A cysteine sits on a helix of the target, a rhodanese domain-containing protein from Hypocreomycetidae, followed in successive turns by an aspartate and a glutamate. The site takes in this helix and a nearby, largely hydrophobic strand, and the binder is a nanobody. All structures and changes in binding described here are computed, and none has been checked by experiment.

Target sequence: MMKEDESVAGKDYLLIDLRRTDHQGGTIRGSINLPAQSLYPALPTVYNMIKAAGIRRVIWYCSSSRGRGTRAACWFSDYLEEKGDTSTQSLILLDGIKGWAKGGAEYVECIDDYDHAYWESQ

Starting nanobody: QVQLVESGGGLVQAGGSLRLSCAASRRGYSIYEMAWFRQAPGKEREFVAKINLRSGTTTYGDSVKGRFTISRDNAEYLVYLQMDSLKPEDTAVYYCAAGQGVVYLGRLIEFQYWGQGTQVTVSS

Modelled complex:
Amino acid sequence: MMKEDESVAGKDYLLIDLRRTDHQGGTIRGSINLPAQSLYPALPTVYNMIKAAGIRRVIWYCSSSRGRGTRAACWFSDYLEEKGDTSTQSLILLDGIKGWAKGGAEYVECIDDYDHAYWESQ
Amino acid sequence: QVQLVESGGGLVQAGGSLRLSCAASRRGYSIYEMAWFRQAPGKEREFVAKINLRSGTTTYGDSVKGRFTISRDNAEYLVYLQMDSLKPEDTAVYYCAAGQGVVYLGRLIEFQYWGQGTQVTVSS
Repeated sequence: MMKEDESVAGKDYLLIDLRRTDHQGGTIRGSINLPAQSLYPALPTVYNMIKAAGIRRVIWYCSSSRGRGTRAACWFSDYLEEKGDTSTQSLILLDGIKGWAKGGAEYVECIDDYDHAYWESQ
Repeated sequence: QVQLVESGGGLVQAGGSLRLSCAASRRGYSIYEMAWFRQAPGKEREFVAKINLRSGTTTYGDSVKGRFTISRDNAEYLVYLQMDSLKPEDTAVYYCAAGQGVVYLGRLIEFQYWGQGTQVTVSS
């Protein structure tokens, strides 16, 4: 989906980077950074934005998506149910940016401000 | 790691009932949804039912709607599939699945964890 022809961040999906102090190694192209610690009160605003934009998929990630990414996805899924919204998906980027950075050249190419030294040490 | 174990399969006469169970080991990330799929020989895997473990909301495939009921145990990651009014067409291996919808290397994956399956055979 994200690498499909004509799939555009900000139009077809929203990609949210939840990192704050561990925001290292670059960002996946098309990400918006919204640190997880401030997310919960902002969920209604995120919802209003994606509905106004006609976005049907929201994808959450952090470094590995084992904590913050899963929590954010669940929180937003709960909000969607509260609103009765069945057309929007709340999704986890599995293995986060770490998984993306290890996906080979095709995926590394899509990391803005890629820090080779950082990922070699990981 | 999450492991899923199905039980309750077997042989039953048409018109009869069976109850399948699926237990998930709770290691690692939270499980948001659990589901049942089935696959008959020579056919593609078919969605049967799913349940949201937080809200209890259920969804059913068209071929089983009104005959099958998915439910859960409140205290455990344990889901049931009550299958009533069984038909020979329901004969299949039934698989339990669990997870949260994910994107992996740009591809959408609805369920990350799958059980080994349990055979259900409905005789005419």

Numbering is sequential along each chain and follows no antibody scheme. Binder residues are given by position, while names such as C74 belong to the target. Initially, CDR1 and CDR2 meet the helix at S77, D78 and E81, and CDR3 pairs its backbone with I92 and L94. Each mutant is built on and compared with the template, the best design so far.

The first mutant carries Y to W at position 29 (CDR1), R to A at 54 (CDR2) and L to I at 108 (CDR3). The original residues pack against R66, form a salt bridge with D78 and touch L91, respectively. It scores below the template and yields no reliable pose. Alanine cannot keep the salt bridge, which may contribute.

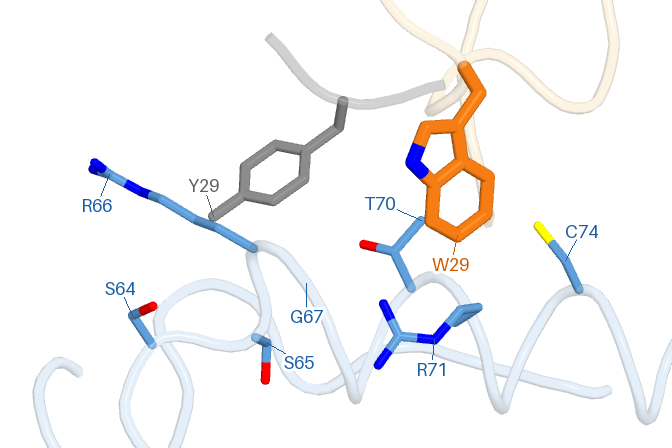
Y to W at position 29, overlaid on the earlier pose near R66, T70 and C74, with the old side chain gray, the new one orange and target residues blue. These views use one predicted model apiece and draw its polar contacts as dashes; the text follows the consensus of the predictions, so the two can differ.

Within CDR3, the next mutant combines G to S at position 101, Y to E at 104 and G to K at 106. The glycines make backbone hydrogen bonds, 101 with I92 and 106 with M1 and M2, and the tyrosine rests on L94. Predicted affinity falls sharply, and the binding mode is uncertain. New charges beside hydrophobic residues are a possible cause.

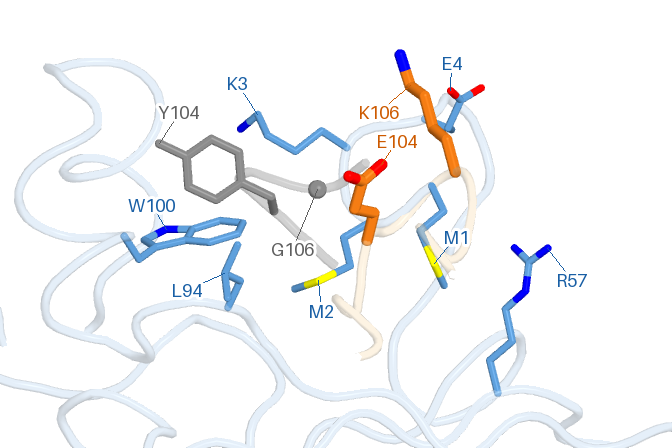
G to K at position 106 and Y to E at 104, overlaid on the earlier pose near M1, M2 and L94.

G to D at position 101 comes with V to I at 102 and L to G at 108, altering residues that bond to I92, pack on I92 and L94, and touch L91. The mutant underperforms in silico, again without a dependable pose. Adding a charge and deleting a leucine may both suit the greasy strand poorly.

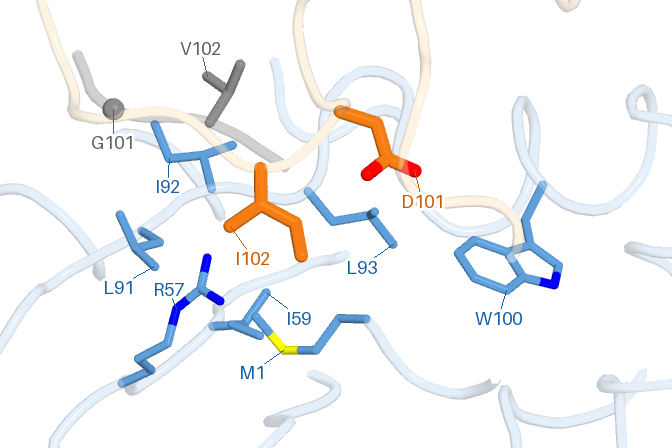
V to I at position 102 and G to D at 101, with L91, I92 and L93.

Another mutant introduces S to D at position 30, Q to P at 100 and G to P at 101. The serine has no stable contact, the glutamine bonds to the S90 backbone and touches I92, and the glycine bonds to I92. It scores above the template, and these edits are carried forward. The S90 bond goes, but both I92 contacts survive, proline 101 adds packing on L91, and aspartate 30 grazes T70. The prolines may stiffen CDR3 in a shape that fits the strand, though no edit is isolated.

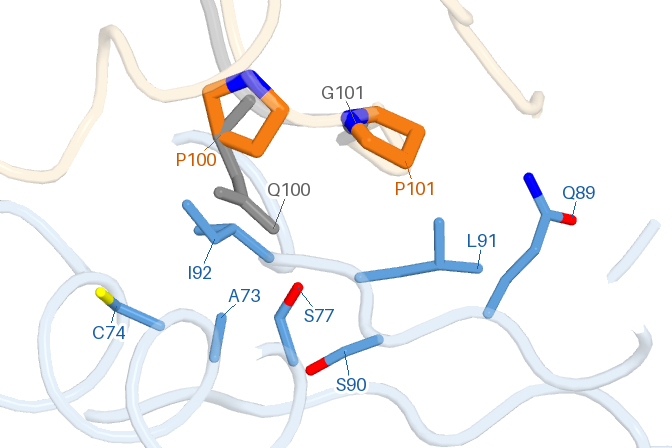
Q to P at position 100 and G to P at 101, with S90, L91 and I92.

N to R at position 52 and L to T at 53, both in CDR2, accompany L to I at 108. The asparagine hydrogen-bonds to E81, leucine 53 has no lasting contact, and leucine 108 touches L91. Predicted affinity rises, making this the template. Arginine 52 forms salt bridges with D78 and E81 and bonds to S77, while threonine 53 stays free and isoleucine 108 keeps L91. Charge pairing plausibly outweighs a few lost CDR3 contacts.

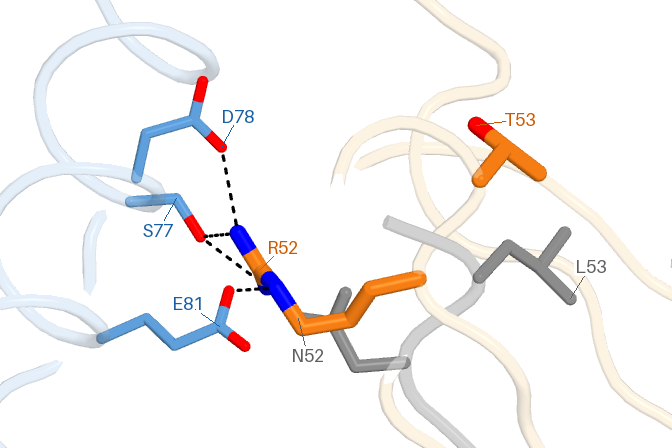
N to R at position 52 and L to T at 53, with S77, D78 and E81.

P to I at position 101 and V to L at both 102 and 103 change the stretch that pairs with I92 and L94 and covers I59 and L91. This mutant scores far below the template and cannot be placed with confidence. Larger side chains may crowd the backbone pairing.

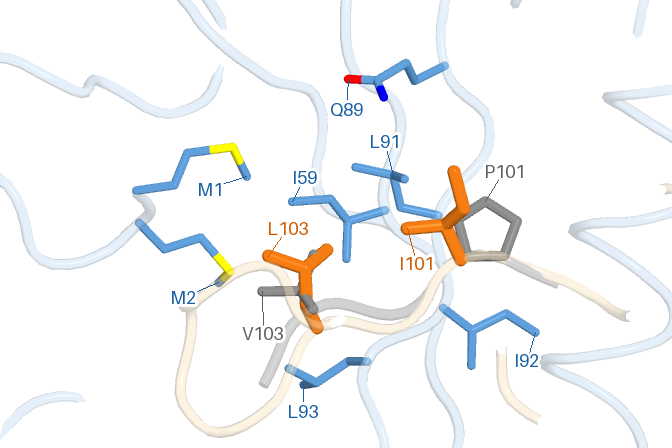
V to L at position 103 and P to I at 101, with I59, L91 and I92.

The next set is Y to F at position 32, V to I at 103 and G to M at 106. The tyrosine lies on C74 and S77, the valine on I59 and L91, and the glycine just reaches M1. Predicted affinity falls. Phenylalanine gains A73, isoleucine gains M2, and methionine reaches M2, K3 and Y107. Position 54, however, loses its packing on C74 and D78, so the extra bulk may shift the binder.

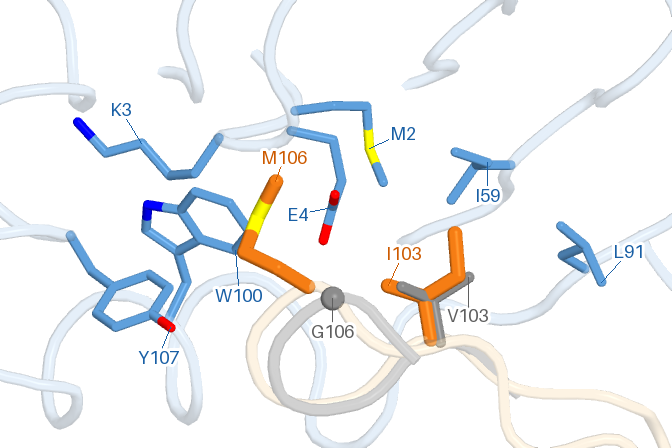
V to I at position 103 and G to M at 106, with M2, I59 and Y107.

R to N at position 52, P to Q at 101 and I to L at 108 replace the arginine bridging D78 and E81 and two residues touching L91. The mutant underperforms in silico. Glutamine trades L91 for a hydrogen bond to Q89, and leucine keeps L91. Asparagine bonds to E81 but forms no salt bridge, a likely cost.

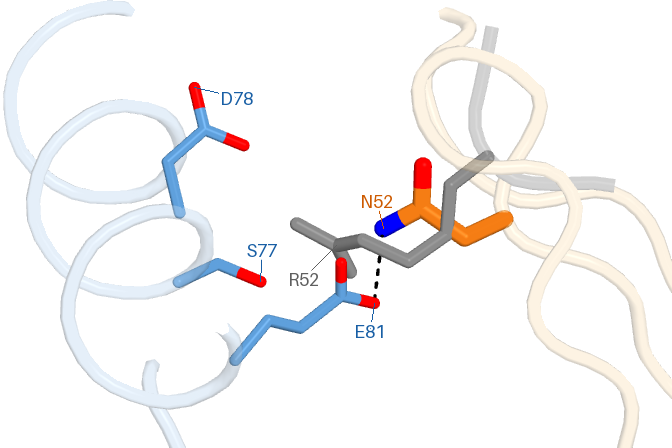
R to N at position 52, with S77, D78 and E81.

R to N at position 52 recurs with Y to H at 32 and V to A at 103, changing side chains that meet D78 and E81, C74 and S77, and I59 and L91. Predicted affinity falls steeply. The salt bridges from 52 vanish, and histidine keeps only C74. Alanine preserves the backbone bonds but loses the packing, suggesting that pairing alone is insufficient.

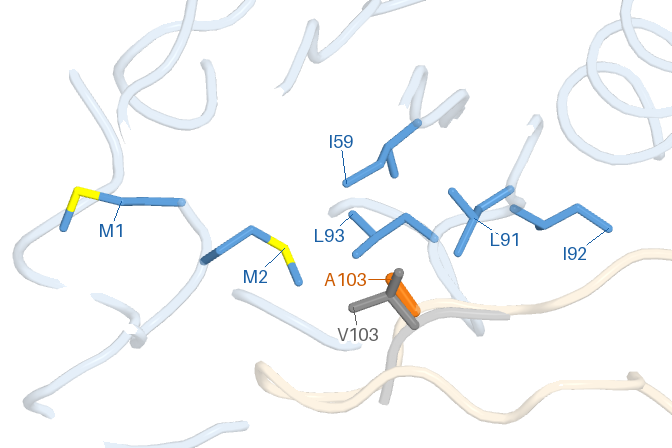
V to A at position 103, with I59, L91 and I92.

A single edit, R to Y at position 54, replaces a residue that packs on C74 and D78 and forms a salt bridge with the latter. It scores far below the template. Tyrosine only brushes these residues, and position 29 loses R71 and C74. The charge pair probably helps seat the binder on the helix.

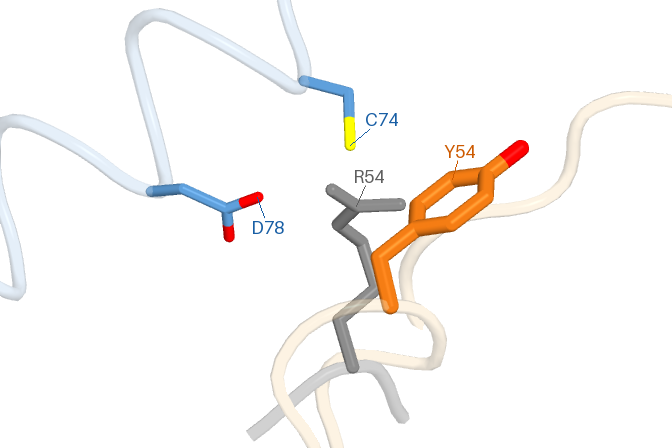
R to Y at position 54, with C74 and D78.

D to K at position 30, P to T at 100 and V to I at 103 affect light contact with T70, packing on I92, and packing on I59 and L91. The mutant underperforms badly in silico. Lysine and threonine keep the old contacts, while isoleucine exchanges L91 for M1 and L93. Position 29 loses T70, R71 and C74, which may explain the decline.

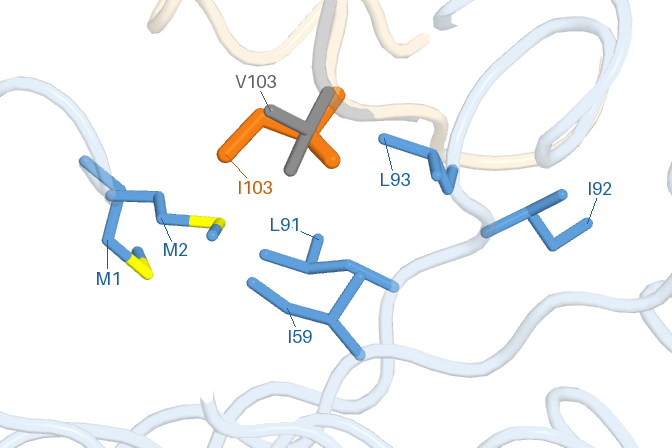
V to I at position 103, with M1, I59, L91 and L93.

Three tyrosines change together: Y to R at position 29, Y to H at 32 and Y to P at 104. They cover T70, R71 and C74, then C74 and S77, then L94. Predicted affinity falls greatly, and no trustworthy pose emerges. Arginine may be repelled by R71, and proline may distort CDR3.

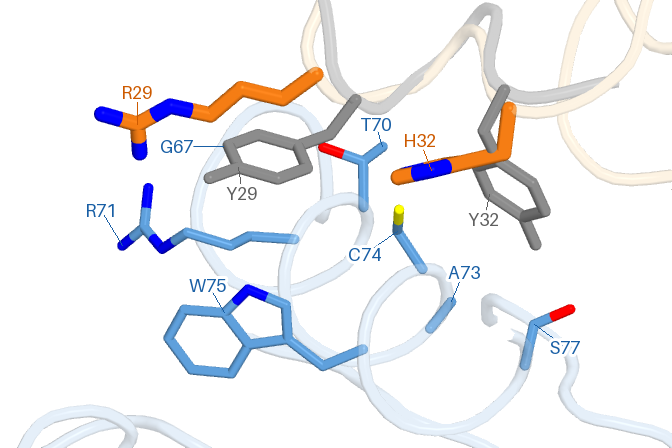
Y to H at position 32 and Y to R at 29, overlaid on the earlier pose near R71, C74 and S77.

D to R at position 30, P to F at 100 and P to Q at 101 replace residues touching T70, I92 and L91, respectively. The result scores far below the template. Arginine packs on T70, phenylalanine adds A73, C74 and S77, and glutamine bonds to Q89. Yet position 29 again loses its helix contacts, perhaps the price of wedging in a large ring.

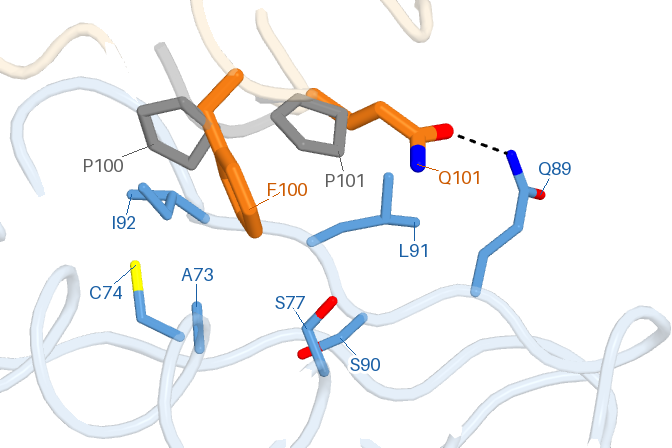
P to F at position 100 and P to Q at 101, with C74, S77, Q89 and I92.

Y to I at position 32, made alone, replaces the ring lying on C74 and S77. This mutant outperforms the template in silico and takes its place. Isoleucine keeps only C74, but proline 100 now reaches C74 too, and tyrosine 29 gives up T70 while bonding to the W75 backbone. Arginine 54 loses packing but retains its salt bridge. The smaller side chain may let its neighbors settle against the helix.

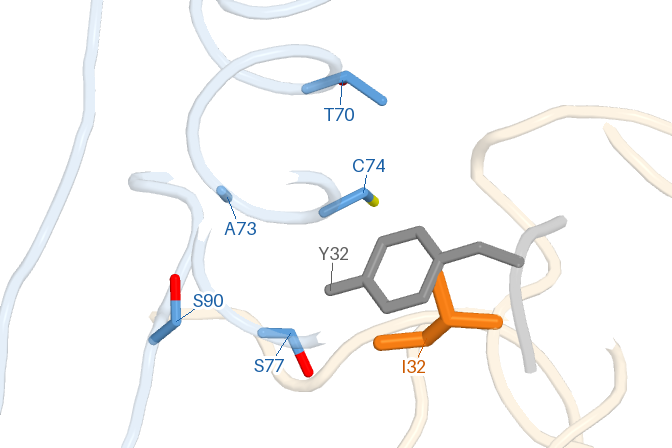
Y to I at position 32, with C74 and S77.

R to S at position 52, also alone, removes the side chain engaging S77, D78 and E81. Predicted affinity falls. Serine scarcely reaches E81, and the hydrogen bonds from position 57 to E81 and from 29 to W75 disappear. As with asparagine, a short neutral residue seems a poor match for the two acids.

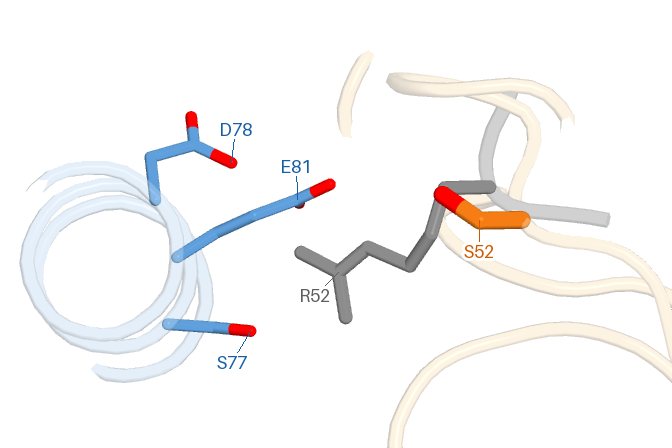
R to S at position 52, with S77, D78 and E81.

Y to R at position 29, P to G at 100 and Y to N at 104 remove residues resting on R71, C74 and W75, on C74 and I92, and on L94. The mutant scores far below the template. Asparagine still meets L94, but arginine merely skims R66 and T70, and glycine holds no stable contact. Lost packing around C74 is a likely reason.

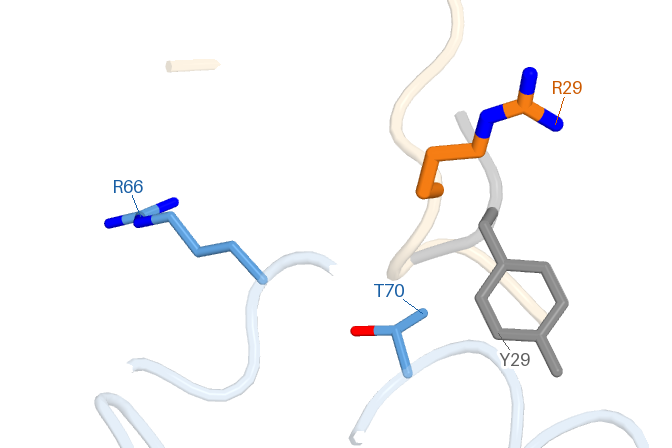
Y to R at position 29, with the old binder overlaid on the new pose near R66 and T70.

I to V at position 32, Y to R at 104 and I to L at 108 alter contacts with C74, with L94, and with M1, R57 and L91. Predicted affinity falls markedly. Valine and arginine keep their partners, but leucine retains only L91. Position 52 loses its D78 salt bridge, 29 its W75 bond and 100 its C74 contact, suggesting a shift that no single edit can be blamed for.

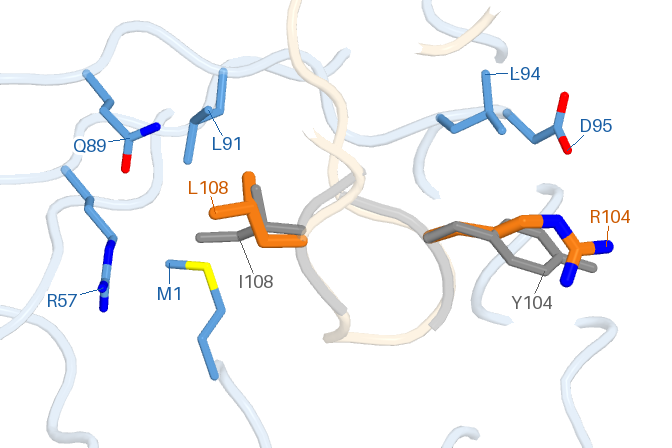
I to L at position 108 and Y to R at 104, with M1, R57, L91 and L94.

The best design is the mutant that introduces isoleucine 32, which also carries aspartate 30, arginine 52, threonine 53, prolines 100 and 101, and isoleucine 108. It scores far above the starting nanobody, with a confidently predicted interface.

Final sequence: QVQLVESGGGLVQAGGSLRLSCAASRRGYDIIEMAWFRQAPGKEREFVAKIRTRSGTTTYGDSVKGRFTISRDNAEYLVYLQMDSLKPEDTAVYYCAAGPPVVYLGRIIEFQYWGQGTQVTVSS

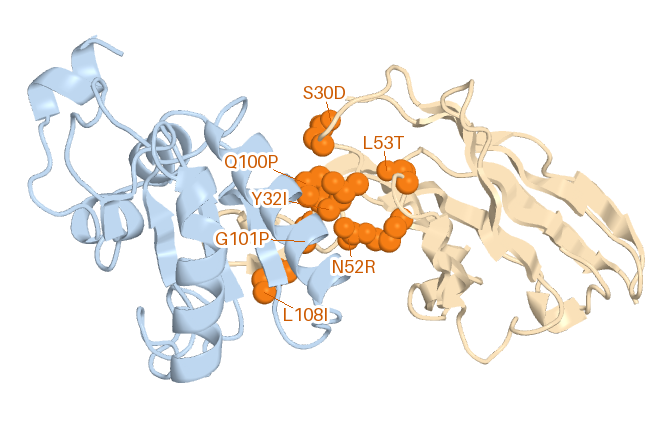
The final complex, with the target pale blue, the binder pale orange and side chains that differ from the start as orange spheres.

On the helix, the predictions favor arginines at positions 52 and 54 against D78 and E81, and a compact isoleucine at 32 against C74. These preferences rest on single edits. Tyrosine 29, lying across R71, C74 and W75, also appears important. Along the strand, with evidence only from combined edits, they favor prolines at 100 and 101, valines at 102 and 103, tyrosine at 104, glycine at 106 and isoleucine at 108. Together these preserve backbone pairing with I92 and L94 and cover I59, L91 and L94. The predictions argue against neutralizing either arginine, adding charge to this part of CDR3, or adding bulk that gains local contacts while loosening the hold on the helix.